The target is a PRD domain-containing protein from Lactobacillales.

Target sequence: MQVTMTATTMVRDILSIISKFFGIVFDEESLNYQRIITHLQFFAQRYLKGEGSDEQDEFLYALVQGKYPKAFHCVERINEYLRQTQKQEMGIAEQIYLTIHIQRVVSEKKRIQS

Starting binder, an 80-residue minibinder: SPRYSPAQIRRRLQILQAVFDDNEEAADMLDDLLIELEKGTLDQTSPDFQIMRALYRAYRKAMGEGGDDEEEEEEEEEEA

A model of the two together, with the target as the first chain:
Amino acid sequence: MQVTMTATTMVRDILSIISKFFGIVFDEESLNYQRIITHLQFFAQRYLKGEGSDEQDEFLYALVQGKYPKAFHCVERINEYLRQTQKQEMGIAEQIYLTIHIQRVVSEKKRIQS
Amino acid sequence: SPRYSPAQIRRRLQILQAVFDDNEEAADMLDDLLIELEKGTLDQTSPDFQIMRALYRAYRKAMGEGGDDEEEEEEEEEEA
């Protein structure tokens, strides 16, 4: 039995997971924030439609896991959320995809302190 | 007509995003190309796509001295 969930709700929940995992507040005026929203929307639409890539790329998986371990661990938390709410994990290709985009948004320097 | 499959393009873009993550201009261009790929509007003849191909050739050369890139050889033949 599939749970009815919108892509917008999933994107919002994932952003909350990222924010809590990294202990950050997103700069909503930054280009990288706008980009991760766009990528999360693409991901959510593919995931909810069951259209995610089933490509297996061990090299790229190892590269991303080794270079961005914290972002990769955040994606594992997102995968737990998906298991709990949708009873389905995201595939390896999607894990690589999200890790890269999470890393881009969390590595952005804060502009103004006070 | 498209020369590269979406899967080939995605893999190359993702590798390059990880390799050039400290170059803001390259990272932005690569992300924009990936968005175009996801939308199904990617133009494989665009200047940005050609720049991506050049970055991938440089990446392959740095990884393997005298190494062959069968995809890059096909690109050179098509461009000639």

All structures and effects below come from computed predictions, not measurements.

## Step 1: V19D

Q: The starting binder is the first template, and its Val19, in helix 1, just grazes target Lys67. What does V19D do to the predicted strength of the complex?

A: It weakens it greatly, leaving no reliable binding mode. Aspartate might seem a natural partner for lysine, but it favors helices poorly and is costly to bury, which may matter more here.

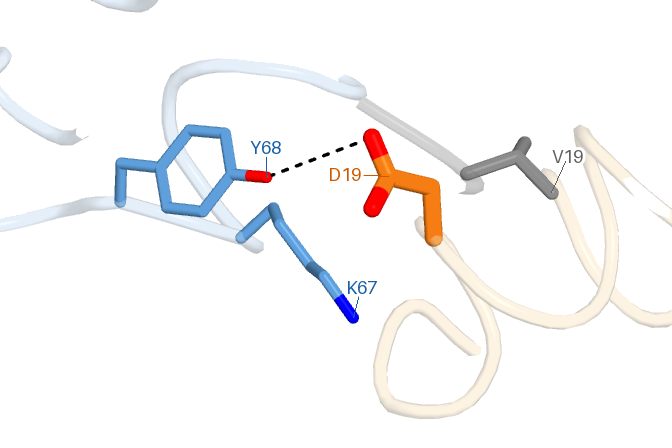
V19D beside target Lys67 and Tyr68, with the old side chain gray, the new one orange and target residues blue. Each close-up shows one of several predicted models, with close polar atoms joined by dashes; only those that persist from model to model count as bonds in the text.

## Step 2: A7L and K39L

Q: Binder Ala7 has no steady partner, while Lys39, in helix 2, rests on target Phe42. How does the A7L/K39L variant compare with the template in predicted affinity?

A: It falls short. Leu7 only brushes target Glu55 and Leu39 keeps the Phe42 contact, so the added hydrophobicity seems to buy little.

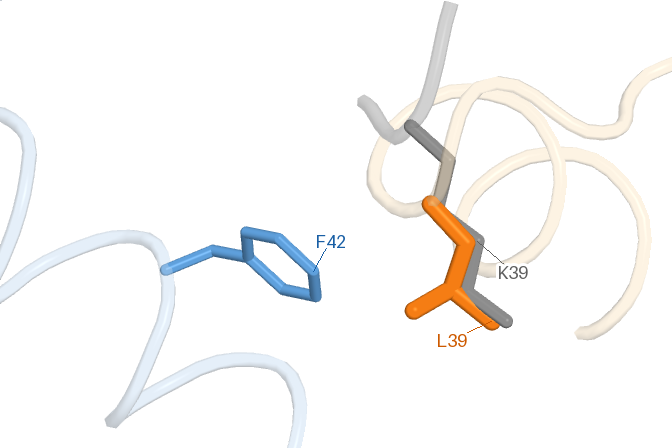
K39L beside target Phe42.

## Step 3: Q14W, D31S and E38V

Q: Binder Gln14 lies against target Leu60 and Ile100, Asp31 engages target Arg35, His39 and Arg104, and Glu38 meets target Phe42 and Arg46. True or false: with Q14W, D31S and E38V, predicted binding drops below the template's?

A: True, by a wide margin, and the binder's placement becomes uncertain. Removing acids that pair with arginines could be responsible, as could the bulk of tryptophan.

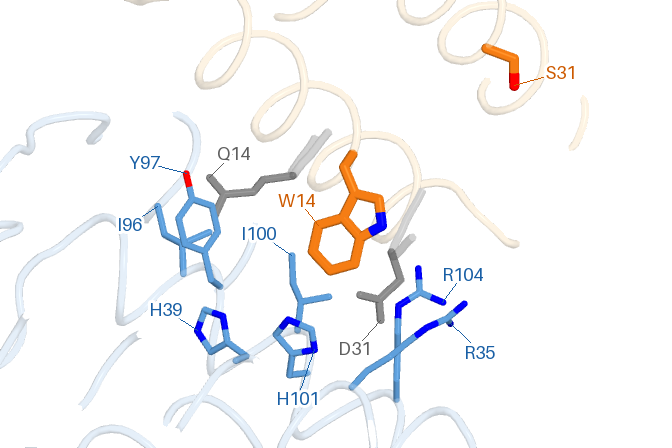
Q14W and D31S among target Arg35, His39, Tyr97, Ile100 and Arg104.

## Step 4: Q17D, E38R and K39R

Q: Binder Gln17 touches target Ile100, Glu38 forms a salt bridge with target Arg46, and Lys39 leans on target Phe42. Can Q17D, E38R and K39R together be regarded as beneficial for predicted binding?

A: No, they are highly detrimental, and no dependable complex emerges. Arg38 would face a like charge and Asp17 a hydrophobic partner, so either could contribute.

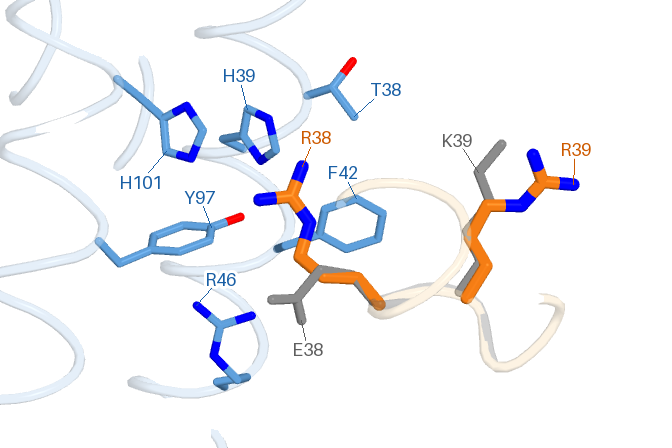
E38R and K39R, laid onto the earlier design's pose, near target Phe42 and Arg46.

## Step 5: A27D

Q: Binder Ala27, in helix 2, lightly touches target Arg104. Rate A27D for predicted binding: helps, hurts, or neutral?

A: It hurts badly, and the binder finds no convincing position. Despite the nearby arginine, another acid may be unwelcome beside the binder's own Asp28 and Asp31.

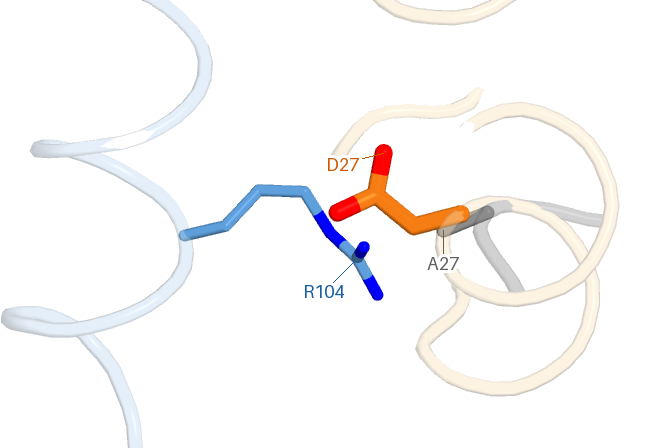
A27D, laid onto the earlier design's pose, beside target Arg104.

## Step 6: I15K, A27M and E38K

Q: Binder Ile15 contacts target Leu60, Ala27 skims target Arg104, and Glu38 pairs with target Arg46. What is the predicted verdict on I15K, A27M and E38K: tighter, looser, or the same binding?

A: Much looser, with no trustworthy arrangement. Plausible culprits are a charge against Leu60 and a reversed charge facing Arg46, though no mutation is isolated.

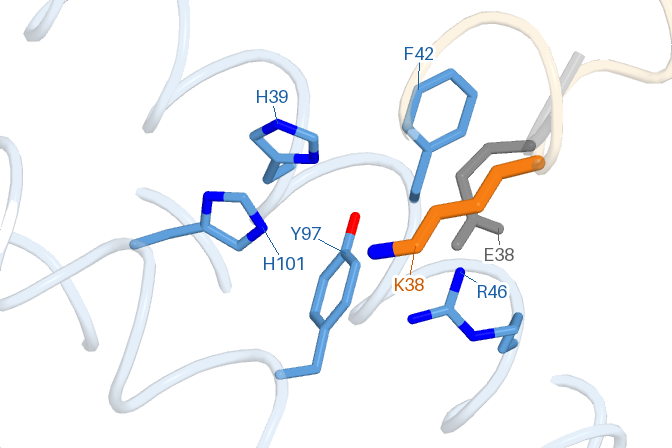
E38K, laid onto the earlier design's pose, near target Phe42 and Arg46.

## Step 7: Q14L

Q: Binder Gln14, in helix 1, sits against target Leu60 and Ile100. What does Q14L do to the modelled strength of the complex?

A: It strengthens it, and this variant becomes the template. Leu14 keeps the same partners, and binder Asp31 gains a salt bridge to target Arg35. In this pose, leucine probably suits the hydrophobic neighbors better than a polar amide does.

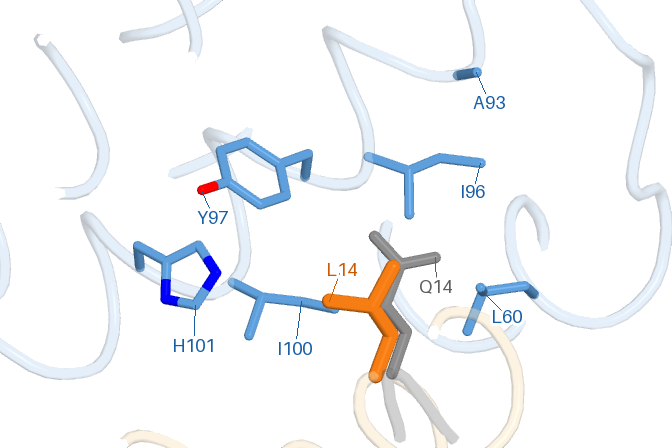
Q14L among target Leu60, Tyr97 and Ile100.

## Step 8: Q17M, D21E and D31A

Q: Binder Gln17 touches target Ile100, loop residue Asp21 bonds with target Lys67 and Tyr68, and Asp31 with target Arg35, His39 and Arg104. How does the Q17M/D21E/D31A variant compare with the template in expected affinity?

A: It falls far short. Met17 additionally reaches target His101, but Glu21 loses the Lys67 salt bridge and Ala31 merely touches Arg35. The lost polar bonds probably outweigh the new contacts.

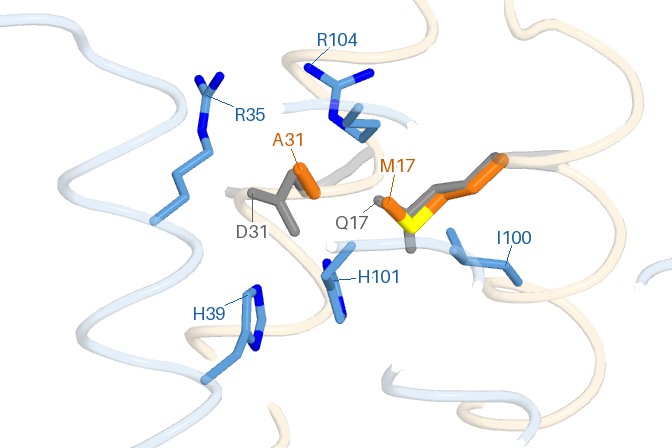
D31A and Q17M near target Arg35, His39, Ile100, His101 and Arg104.

## Step 9: L14Y

Q: Binder Leu14 nestles against target Leu60 and Ile100. True or false: with L14Y, the binder is predicted to hold the target less well than the template does?

A: True, far less well. Tyr14 keeps those partners and adds target Ile96 and Tyr97, so the contacts do not explain the drop. The ring may fit awkwardly in this particular template.

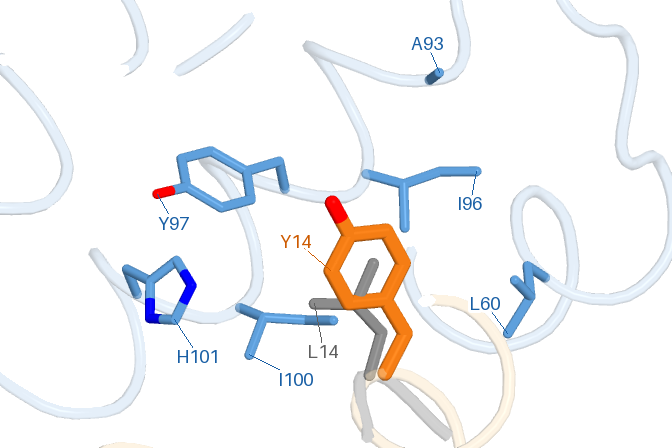
L14Y among target Leu60, Ile96, Tyr97 and Ile100.

## Step 10: D31E and K39F

Q: Binder Asp31 bridges to target Arg35 and Arg104 and hydrogen-bonds to target His39, while Lys39 touches target Phe42. Are D31E and K39F expected to be beneficial?

A: No, the pair is detrimental. Glu31 adds a hydrogen bond to target His101 but loses the Arg35 salt bridge. Phe39 reaches target Thr38, which binder Ile35 no longer touches. The larger side chains may disturb the seating of helix 2.

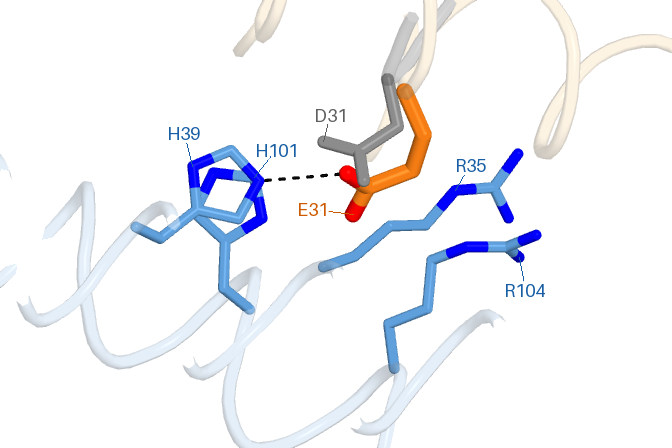
D31E among target Arg35, His39, His101 and Arg104.

## Step 11: A27P, I35E and K39M

Q: In binder helix 2, Ala27 meets target Arg104, Ile35 meets target Thr38 and His39, and Lys39 meets target Phe42. How do A27P, I35E and K39M rate for computed binding?

A: They hurt severely, and the complex has no well-defined geometry. Proline could distort the helix, and glutamate would put a charge into a packed site.

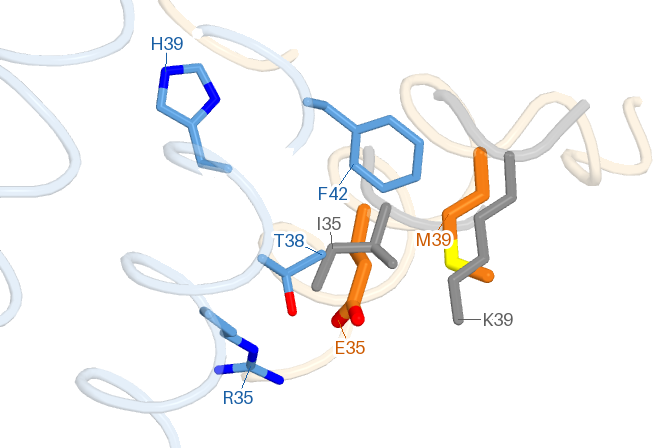
I35E and K39M near target Thr38, His39 and Phe42.

## Step 12: I35N

Q: Binder Ile35 presses against target Thr38 and His39. With I35N alone, is predicted binding tighter, looser, or the same?

A: Looser. Asn35 only skims target Thr38, His39 and Phe42. In helix 1, binder Leu14 trades target Leu60 for Tyr97, and Ala18 loses target Leu63. Isoleucine's hydrophobic bulk apparently helps seat the whole binder.

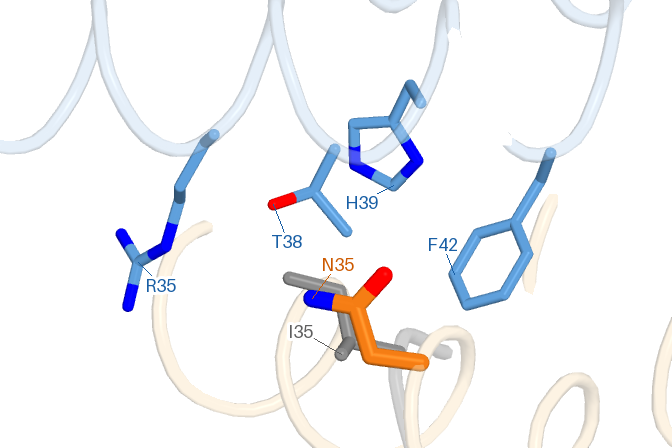
I35N near target Thr38, His39 and Phe42.

## Step 13: L14Q and K39I

Q: Binder Leu14 contacts target Leu60 and Ile100, and Lys39 contacts target Phe42. What do L14Q and K39I do to the predicted strength of the complex?

A: They weaken it greatly. Ile39 still touches Phe42, but Gln14 leaves both partners for target Tyr97. Undoing step 7 probably costs something, though K39I may share the blame.

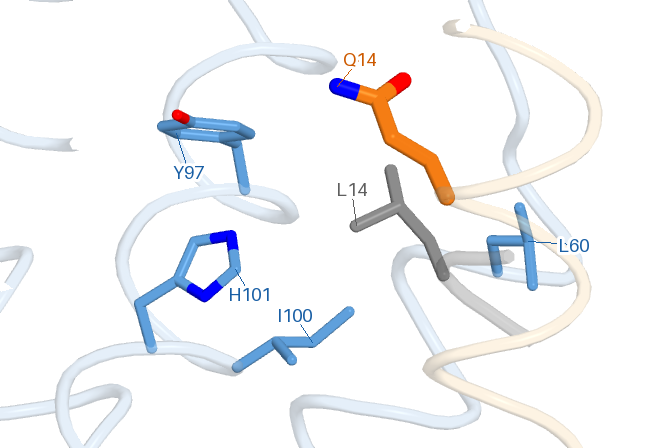
L14Q near target Leu60, Tyr97 and Ile100.

## Step 14: Q17M and A27T

Q: Binder Gln17 lies on target Ile100, and Ala27 on target Arg104. How does the Q17M/A27T variant compare with the template in predicted affinity?

A: It outperforms the template and replaces it. Met17 spans Ile100 and target His101, and Thr27 hydrogen-bonds to Arg104, although binder Asp31 loses its salt bridge to target Arg35. Either mutation could supply the gain, as methionine offers flexible hydrophobic reach and threonine an uncharged hydroxyl.

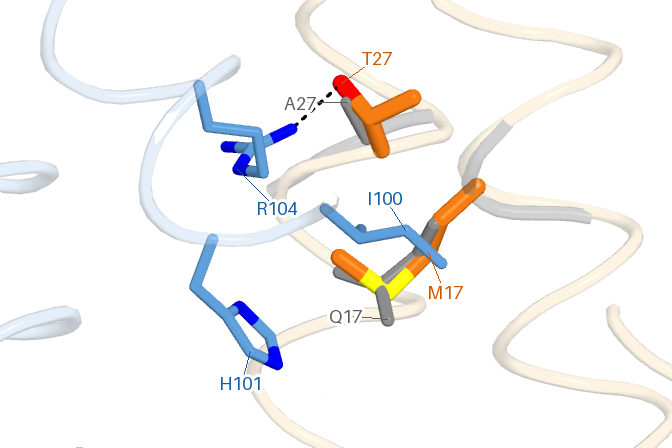
Q17M and A27T beside target Ile100, His101 and Arg104.

## Step 15: L13A, I15L and A18V

Q: Binder Leu13 has no steady partner, Ile15 touches target Phe59 and Leu60, and Ala18 touches target Leu63 and Tyr68, with backbone hydrogen bonds to Lys67 and Tyr68. True or false: L13A, I15L and A18V lower predicted binding?

A: False; it improves, and all three enter the template. Ala13 stays out of contact and Leu15 retains Leu60. Val18 adds target Ile100 while losing the backbone bond to Tyr68. Elsewhere, binder Met17 reaches target Arg104, Arg11 switches from target Asp57 to Glu55, and Leu34 leaves target His39 and Tyr97. Valine may fill the hydrophobic patch better, but its share is not isolated.

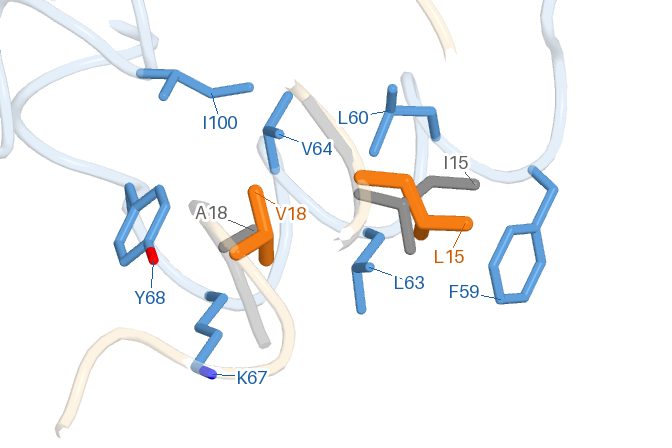
A18V and I15L near target Leu60, Leu63, Tyr68 and Ile100.

## Step 16: L14Y and D28E

Q: Binder Leu14 now rests on target Tyr97 and Ile100, and Asp28 forms salt bridges with target Arg35 and Arg104. Can L14Y with D28E be regarded as beneficial for modelled binding?

A: No, the pair is inconsequential, and the template stands. Tyr14 adds a hydrogen bond to target His101, while Glu28 loses its salt bridges. The effects may cancel, or the altered helix 1 may accommodate tyrosine better than in step 9.

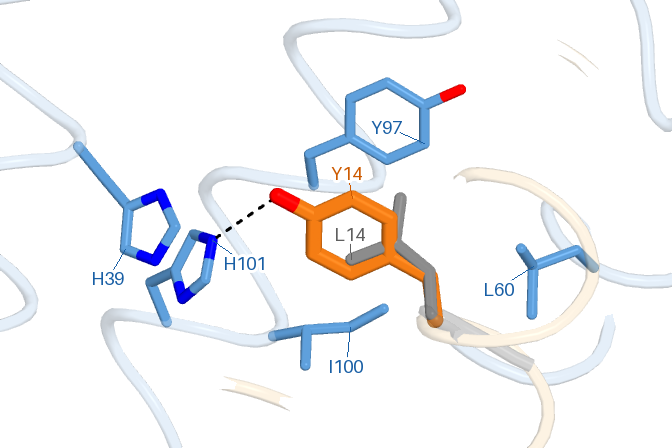
L14Y among target Tyr97, Ile100 and His101.

## Step 17: T27S

Q: Binder Thr27 hydrogen-bonds to target Arg104. Does T27S help or hurt predicted binding, or is it neutral?

A: It is neutral, so threonine stays. Ser27 makes only faint contact with Arg104, suggesting that the hydrogen bond contributes little.

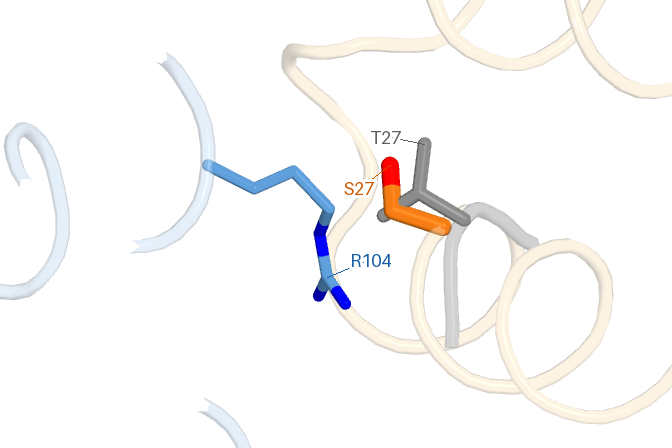
T27S beside target Arg104.

## Step 18: A7R and L14D

Q: Binder Ala7 grazes target Glu55, and Leu14 lies against target Tyr97 and Ile100. What is the verdict on expected binding with A7R and L14D?

A: About the same, so neither is kept. Arg7 settles against Glu55, and Asp14 retains only Ile100. Binder Arg10 gains a salt bridge to target Glu94, a hydrogen bond to the Ala93 backbone and contact with Tyr97. These may offset the lost leucine, or position 14 may matter less in this template.

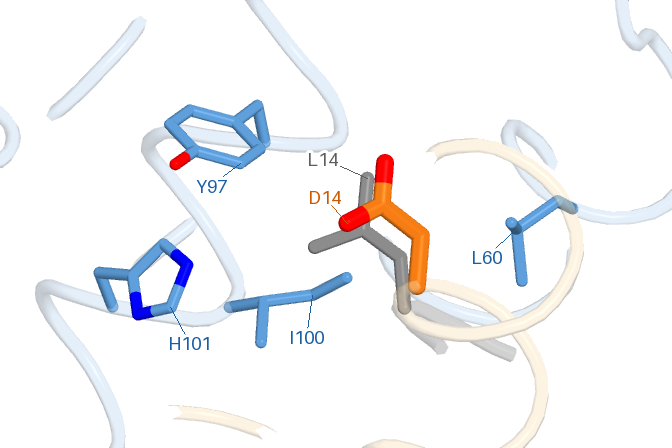
L14D near target Tyr97 and Ile100.

## The best design

The template from step 15 is the best overall. It carries L13A, Q14L, I15L, Q17M, A18V and A27T, and is predicted to bind far better than the start, with a confidently modelled interface.

Final sequence: SPRYSPAQIRRRALLLMVVFDDNEEATDMLDDLLIELEKGTLDQTSPDFQIMRALYRAYRKAMGEGGDDEEEEEEEEEEA

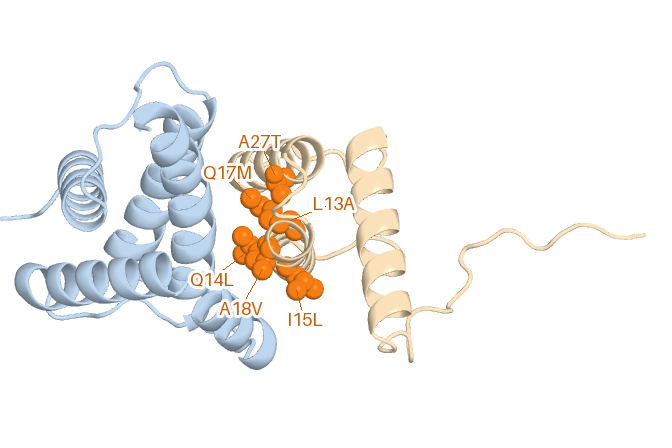
The final complex, with the target pale blue, the binder pale orange and side chains that differ from the start as orange spheres.

## What this target wants

On helix 1, the predictions favor moderately sized hydrophobic side chains at binder positions 14, 15, 17 and 18, covering target Leu60, Leu63, Tyr68, Tyr97 and Ile100. Only Leu14 shows its benefit alone, and that position depends on context, since later variants carrying tyrosine or aspartate alongside another mutation break even.

In the loop and helix 2, they favor keeping the original acids: binder Asp21 for target Lys67, Asp28 and Asp31 for target Arg35 and Arg104, Asp32 for Arg35, and Glu38 for target Arg46. This support comes from contacts and combined mutations, and Asp32 is never varied. Binder position 35 prefers isoleucine against target Thr38 and His39, while position 27 accepts a small, uncharged threonine or serine.

The predictions argue against aspartate at binder positions 19 and 27, even with a positive target residue nearby, and against polar side chains at 35. Every variant that replaces binder Glu38 or Lys39 also fares worse, though always with other mutations present. Extra contacts alone do not ensure better predicted binding.